The starting design is a 64-residue minibinder whose three helices and a loop rest against loops and a strand near the C-terminus of its target, an acetyltransferase of the isoleucine patch superfamily. All structures and binding outcomes here are predictions, with no measurements behind them.

Starting binder: SSPEEEALFRRMHEEAEALMEAYYASPKPGTSPEGKALAARYNAVVDEMMDRFGEERVQYALFS

Target: MRERMLAGELYLATDPELVELLERSQRILHTFNLSGPDATLERQSLIQELFGAIGIGSEVKPPFRCDYGFNIVAGERLFINYDCVILDCNRVRLGDRVLIGPKVQIYTATHPLNPTQRRDGWESALPVEIGSDVWIGGGAIICPGVTIGDGATIGAGSVVTRDVPPRVVAAGNPCRVIRHLVESDA

Predicted starting complex, target first:
Amino acid sequence: MRERMLAGELYLATDPELVELLERSQRILHTFNLSGPDATLERQSLIQELFGAIGIGSEVKPPFRCDYGFNIVAGERLFINYDCVILDCNRVRLGDRVLIGPKVQIYTATHPLNPTQRRDGWESALPVEIGSDVWIGGGAIICPGVTIGDGATIGAGSVVTRDVPPRVVAAGNPCRVIRHLVESDA
Amino acid sequence: SSPEEEALFRRMHEEAEALMEAYYASPKPGTSPEGKALAARYNAVVDEMMDRFGEERVQYALFS
Repeated sequence: MRERMLAGELYLATDPELVELLERSQRILHTFNLSGPDATLERQSLIQELFGAIGIGSEVKPPFRCDYGFNIVAGERLFINYDCVILDCNRVRLGDRVLIGPKVQIYTATHPLNPTQRRDGWESALPVEIGSDVWIGGGAIICPGVTIGDGATIGAGSVVTRDVPPRVVAAGNPCRVIRHLVESDA
Repeated sequence: SSPEEEALFRRMHEEAEALMEAYYASPKPGTSPEGKALAARYNAVVDEMMDRFGEERVQYALFS
């Protein structure tokens, strides 16, 4: 089932291997989310154990939730603010210097539109890619299979259902490009 | 501005719109080489438009 999940094929989340991997991540998250305010080094160590990779200078604020954790691969100087959720049933790749506002939701997981398949517990997941120097405003929702290009800004509360090109501001539900960003600000 | 500059603005505006349309007509444009090339061309056209005609005018024309 794990290979099917990562391939974007239909899978059953009740598979024993997937259940065990989920229990592992949830134990790590339990400790992370109950940590005291001064446990900065412990939280850094827990995120390094949880994520598939995370670069130097990165910080994730509790509370944080994800499915497996190991499908999240991040570069350096990532910042994730409070109350974020990443459903990493497929790969979630984050570039360098990504800023994620509070209550941002990143979904790779989806269910079949066919109600019989959904009733039988079938799921699928599409990868999400977020480029370097992206800022995602608080309360935004990133839908399965979306790629956000380098240097893009996502307006707060947006629902991102399609790819976002680099160096733009995109906002709304559904999210659309609303502004071009000049490169000279780099 | 001259009639030549206004004609250039219209051509660049139309080119930028066509590139964005082509970008979203491409499957998985954020990850495919074709989509990435379209996005790079779009950004280059709009960067030049802003250099020539000013950012405020270009933002208004493209996004209002």

Helix 1 and the following loop cover the target around Asp163 and Pro165, while helices 2 and 3 flank its His180. Throughout, residues numbered above 64 are the target's and the rest are the binder's. Substitutions are carried forward only when they improve on the best design so far.

## Trial 1

Q: Tyr23 rests on target Pro165, and Ala39 on Pro166. What do tyrosine 23 to aspartate and alanine 39 to arginine do to affinity?

A: They sharply reduce predicted affinity, and no reliable pose emerges. Charged groups probably suit these nonpolar proline rings poorly.

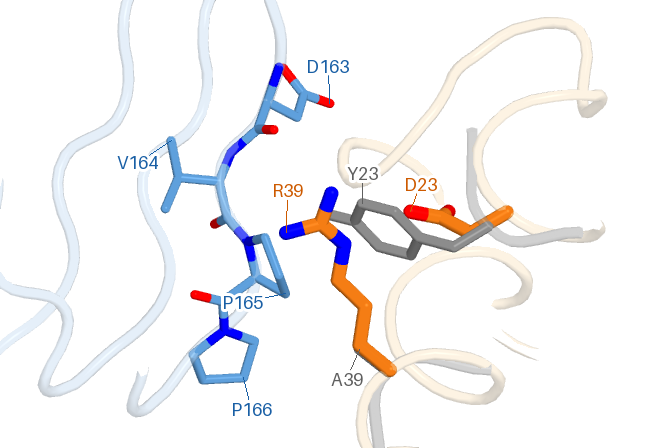
Tyrosine 23 to aspartate and alanine 39 to arginine, overlaid on the earlier pose near Pro165 and Pro166, with old side chains gray, new ones orange and target residues blue. Only one of the repeated predictions is pictured each time, with dashes for its possible hydrogen bonds; the text follows the consensus of the predictions, so the two can differ.

## Trial 2

Q: Met50 lies against target His180. Gain, loss or no change from methionine 50 to leucine?

A: A predicted loss. Leucine only grazes His180 and Val182, and binder Gln59 stops packing against Arg179. The branched side chain may lack methionine's reach.

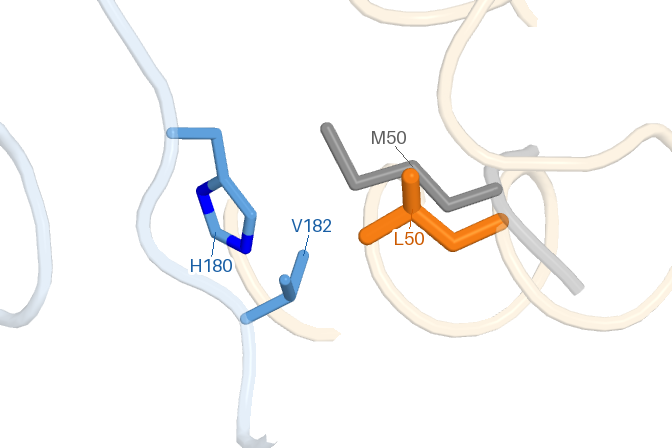
Methionine 50 to leucine, beside target His180 and Val182.

## Trial 3

Q: Gly30's backbone hydrogen-bonds to target Asp163, and Val46 touches His180. With glycine 30 to alanine and valine 46 to leucine, is binding tighter or looser?

A: Far looser, as modelled, with no dependable placement. The loop may need glycine's flexibility, or leucine may crowd His180.

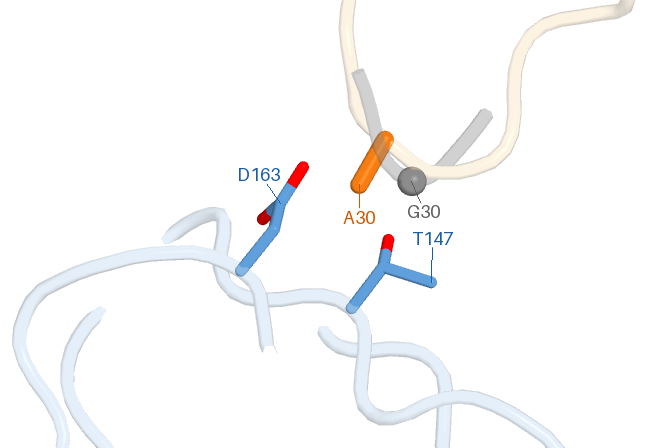
Glycine 30 to alanine, overlaid on the earlier pose near target Thr147 and Asp163.

## Trial 4

Q: Asn43 hydrogen-bonds to target Pro166's backbone and touches Arg167 and His180. Would asparagine 43 to tyrosine give a better binder?

A: No, a much worse one is predicted, and its position is uncertain. The ring is probably too bulky here.

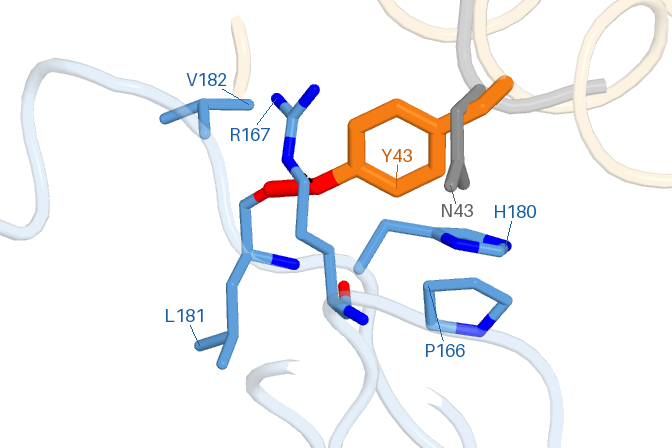
Asparagine 43 to tyrosine, with target Pro166, Arg167 and His180.

## Trial 5

Q: Phe63 lies along the target strand from Val177 to His180. What does phenylalanine 63 to aspartate do to affinity?

A: It lowers computed affinity. Aspartate merely brushes Arg176 and Ile178. Binder Asn43 gains a hydrogen bond to His180, apparently too little to replace the ring's broad packing.

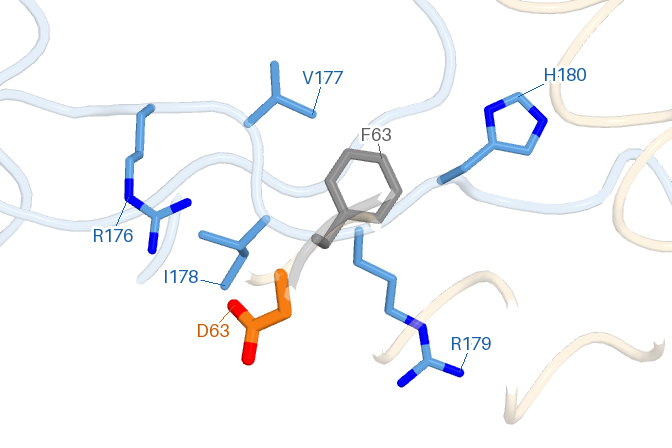
Phenylalanine 63 to aspartate, along target Arg176 through His180.

## Trial 6

Q: Ala39 touches target Pro166, and Asn43 bonds to that proline's backbone. Gain, loss or no change from alanine 39 to leucine with asparagine 43 to alanine?

A: A large predicted loss, leaving no trustworthy pose. Added bulk at 39 or lost polarity at 43 could be responsible.

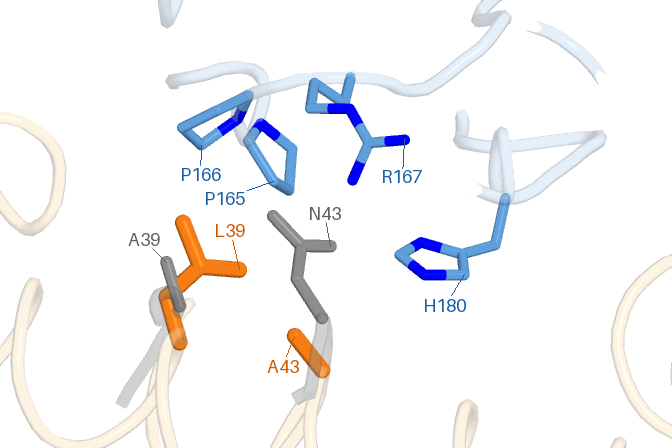
Alanine 39 to leucine and asparagine 43 to alanine, near target Pro166 and His180.

## Trial 7

Q: Asp47 forms a salt bridge with target Arg167 and a hydrogen bond with His180, while Phe63 covers the strand. Do aspartate 47 to tyrosine and phenylalanine 63 to tyrosine tighten or loosen binding?

A: They loosen predicted binding greatly, and the binder cannot be placed reliably. Losing the salt bridge is a plausible cause, though neither substitution is isolated.

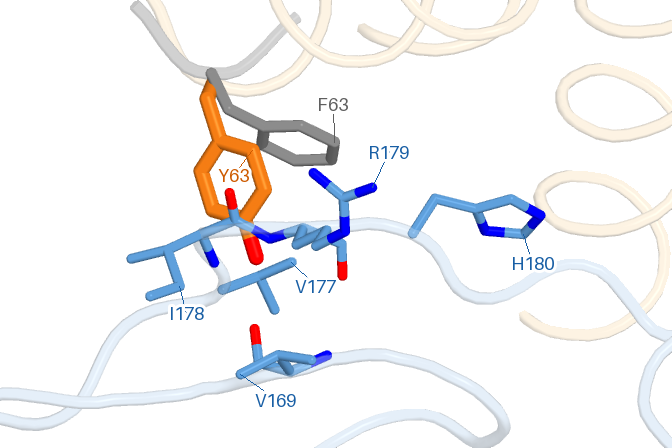
Phenylalanine 63 to tyrosine, overlaid on the earlier pose along target Val177 through His180.

## Trial 8

Q: Tyr24 leans on target Arg162 and hydrogen-bonds to Asp163's backbone. Would tyrosine 24 to histidine improve the binder?

A: No, it is expected to bind far worse, and its pose is unresolved. The shorter histidine probably cannot reproduce tyrosine's packing and hydrogen bond together.

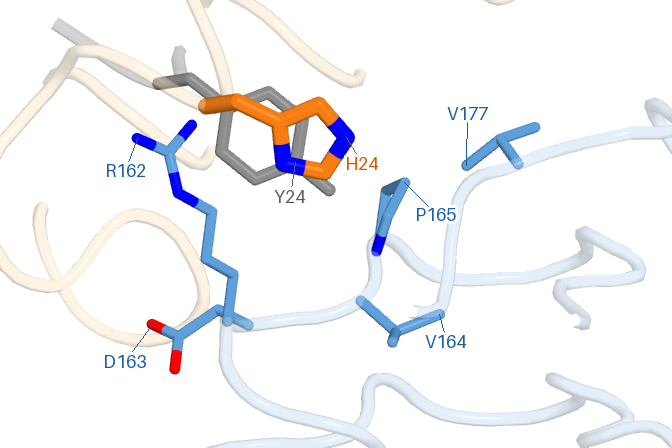
Tyrosine 24 to histidine, beside target Arg162 and Asp163.

## Trial 9

Q: Tyr23 meets target Pro165, and Tyr24 meets Arg162 and Asp163. How do tyrosine 23 to leucine and tyrosine 24 to glutamine affect affinity?

A: Predicted affinity falls steeply, without a credible docking. Removing both rings likely strips away much of helix 1's packing surface.

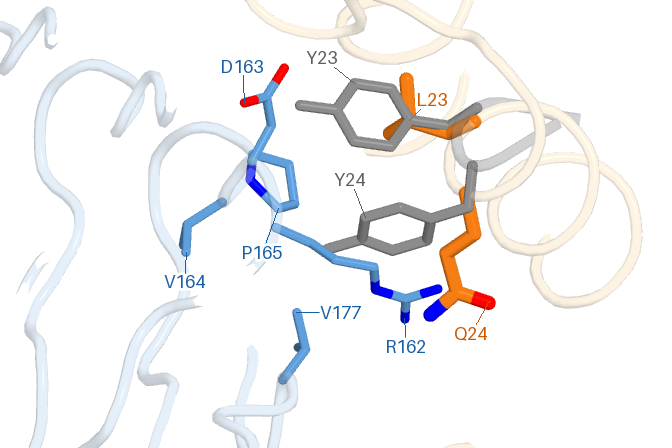
Tyrosine 23 to leucine and tyrosine 24 to glutamine, overlaid on the earlier pose near target Arg162 through Pro165.

## Trial 10

Q: Glu55 makes a salt bridge with target Arg179. Gain, loss or no change from glutamate 55 to aspartate?

A: Essentially no predicted change, so Glu55 stays. The shorter aspartate holds no lasting target contact, suggesting that this bridge contributes little.

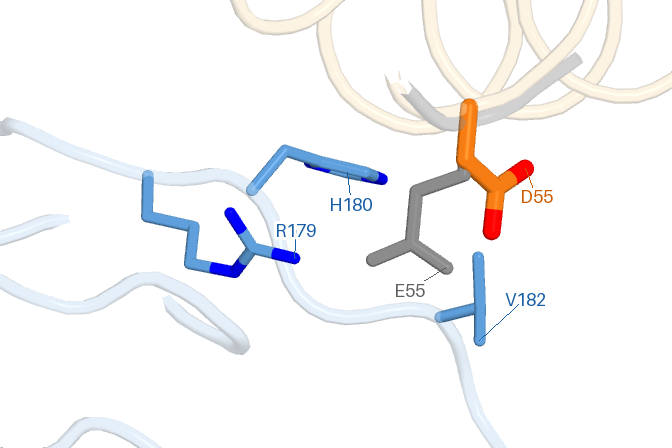
Glutamate 55 to aspartate, near target Arg179.

## Trial 11

Q: Tyr23 covers target Pro165, and Gly30 bonds to Asp163. Is binding tighter or looser with tyrosine 23 to lysine and glycine 30 to alanine?

A: Much looser in the prediction, with no convincing pose. Lost ring packing, a strained loop or both could explain it.

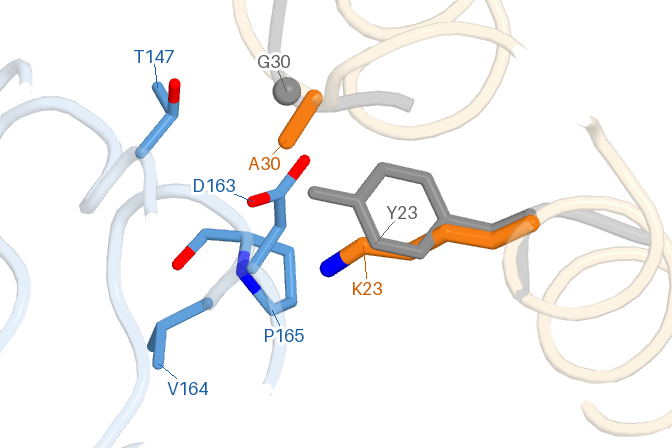
Tyrosine 23 to lysine and glycine 30 to alanine, overlaid on the earlier pose near target Asp163 and Pro165.

## Trial 12

Q: Gly30 bonds to target Asp163, and Asp47 to Arg167 and His180. Would glycine 30 to asparagine with aspartate 47 to glutamine make a better binder?

A: No, a far worse one by computation, and its contacts are uncertain. Neutral glutamine cannot form a salt bridge, and asparagine may disturb the loop.

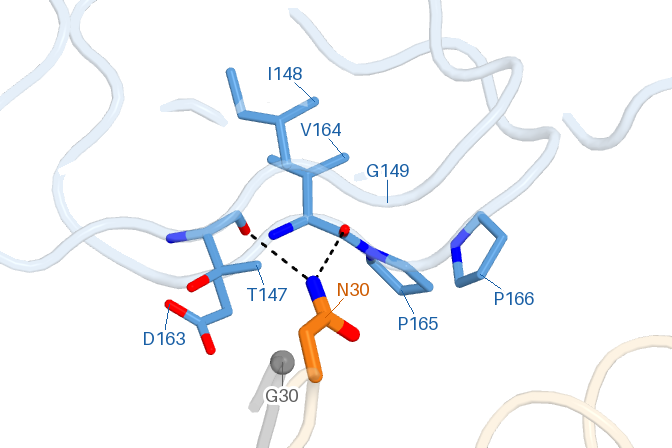
Glycine 30 to asparagine, near target Thr147 and Asp163.

## Trial 13

Q: Asp47 pairs with target Arg167, while Gln59 touches Arg179 and hydrogen-bonds to His180's backbone. What do aspartate 47 to methionine and glutamine 59 to threonine do to affinity?

A: They greatly reduce modelled affinity, leaving the placement in doubt. Either could break the polar network around His180.

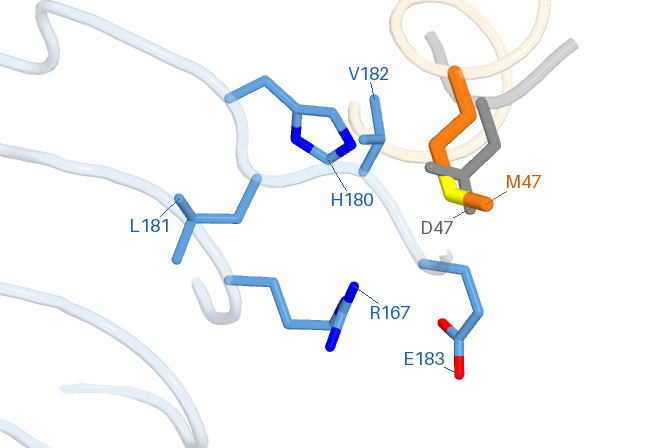
Aspartate 47 to methionine, with target Arg167, His180 and Glu183.

## Trial 14

Q: Ala39 sits against target Pro166. Gain, loss or no change from alanine 39 to glutamine?

A: A large computed loss, with no reliable pose. Together with the arginine and leucine variants, this suggests there is little room at 39.

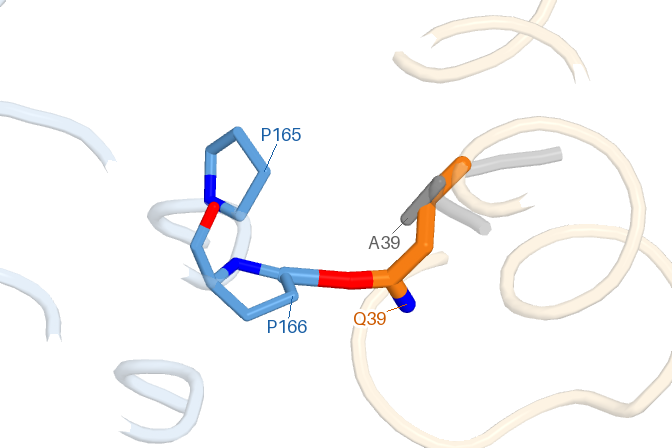
Alanine 39 to glutamine, beside target Pro165 and Pro166.

## Trial 15

Q: Thr31, in the binder's loop, contacts target Thr147. Does threonine 31 to alanine make binding tighter or looser?

A: Neither; predicted affinity roughly matches the best design so far, which stays. Alanine only skims Thr147 and Asp163, so threonine's packing seems dispensable.

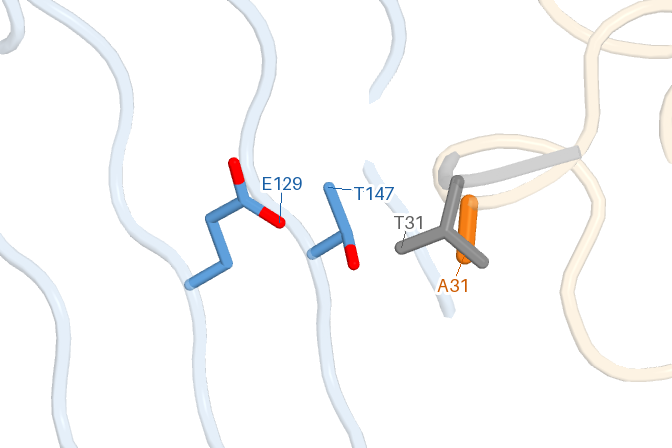
Threonine 31 to alanine, near target Glu129 and Thr147.

## Trial 16

Q: Thr31 touches target Thr147, while Glu56 in helix 3 has no persistent target contact. Would threonine 31 to serine with glutamate 56 to aspartate give a better binder?

A: Yes, a better one is predicted, and both substitutions are carried forward. Ser31 lightly touches Glu129, Thr147 and Asp163, and Asp56 gains no stable contact. The contacts do not explain the gain, and neither substitution can be credited alone.

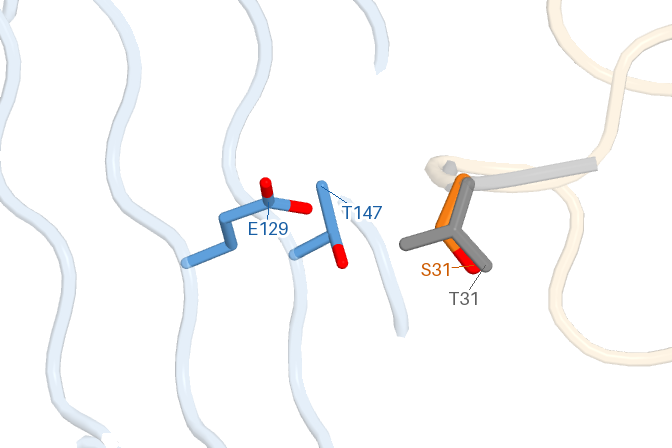
Threonine 31 to serine, near target Glu129 and Thr147.

## Trial 17

Q: In the best design so far, Asn43 bonds to target Pro166's backbone and touches His180. What does asparagine 43 to serine do to affinity?

A: It raises predicted affinity and is kept. Serine just grazes Pro166, Arg167 and His180. Binder Ala39 no longer packs against Pro166, and Asp47 is no longer near the like-charged Glu183. A smaller residue may let helix 2 settle with less repulsion, outweighing the lost hydrogen bond.

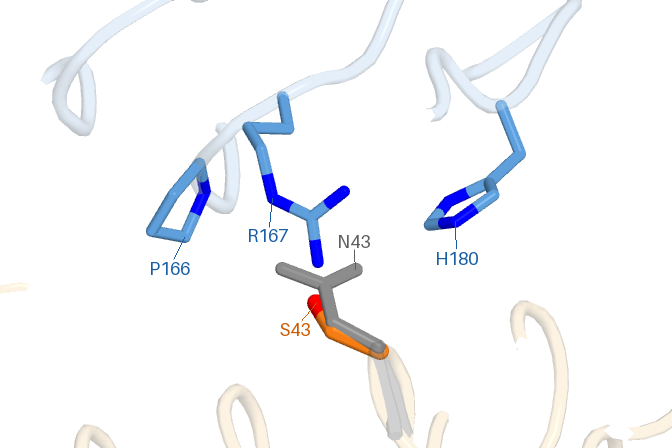
Asparagine 43 to serine, with target Pro166, Arg167 and His180.

## Trial 18

Q: Gln59 rests on target Arg179 and bonds to His180's backbone. Gain, loss or no change from glutamine 59 to isoleucine?

A: A large predicted loss. Isoleucine hardly reaches Arg179, and binder Glu55 loses its salt bridge. Since that bridge seemed dispensable in trial 10, losing glutamine's hydrogen bond and packing is the likelier cause.

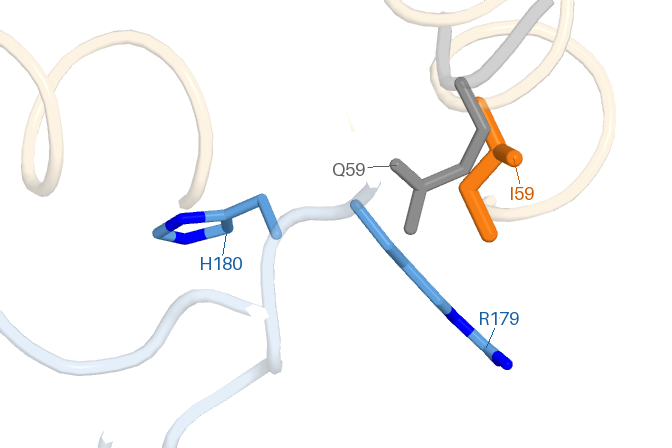
Glutamine 59 to isoleucine, beside target Arg179 and His180.

## What the target wants

The overall best design carries threonine 31 to serine, asparagine 43 to serine and glutamate 56 to aspartate. It is predicted to bind far better than the starting design, with a confidently modelled interface.

Final binder: SSPEEEALFRRMHEEAEALMEAYYASPKPGSSPEGKALAARYSAVVDEMMDRFGEDRVQYALFS

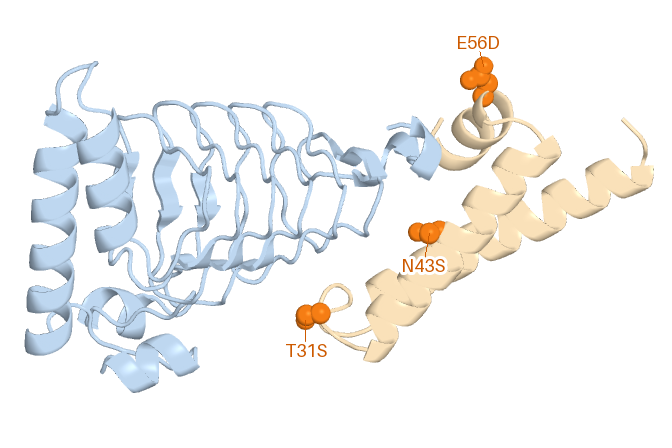
The final complex, with the target pale blue, the binder pale orange and side chains that differ from the start as orange spheres.

Against the target loop from Arg162 to Pro166, the predictions favor Tyr24 for its ring and hydrogen bond, and a small Ala39. Tyr23 and Gly30 also appear worth keeping, though they were changed only in paired substitutions. Met20 and Pro29 add packing but are untested.

Around the target strand ending at His180, they favor a flexible Met50, a hydrogen-bonding Gln59 and an aromatic Phe63. Paired substitutions also support a compact Val46 and a negative Asp47 facing Arg167. Serine is the preferred residue tried at 43, while positions 31 and 55 tolerate shorter side chains.

The predictions argue against bulk at 39 or 43, charges facing the target's prolines, and giving up aromatic packing or the polar contacts at 47 and 59.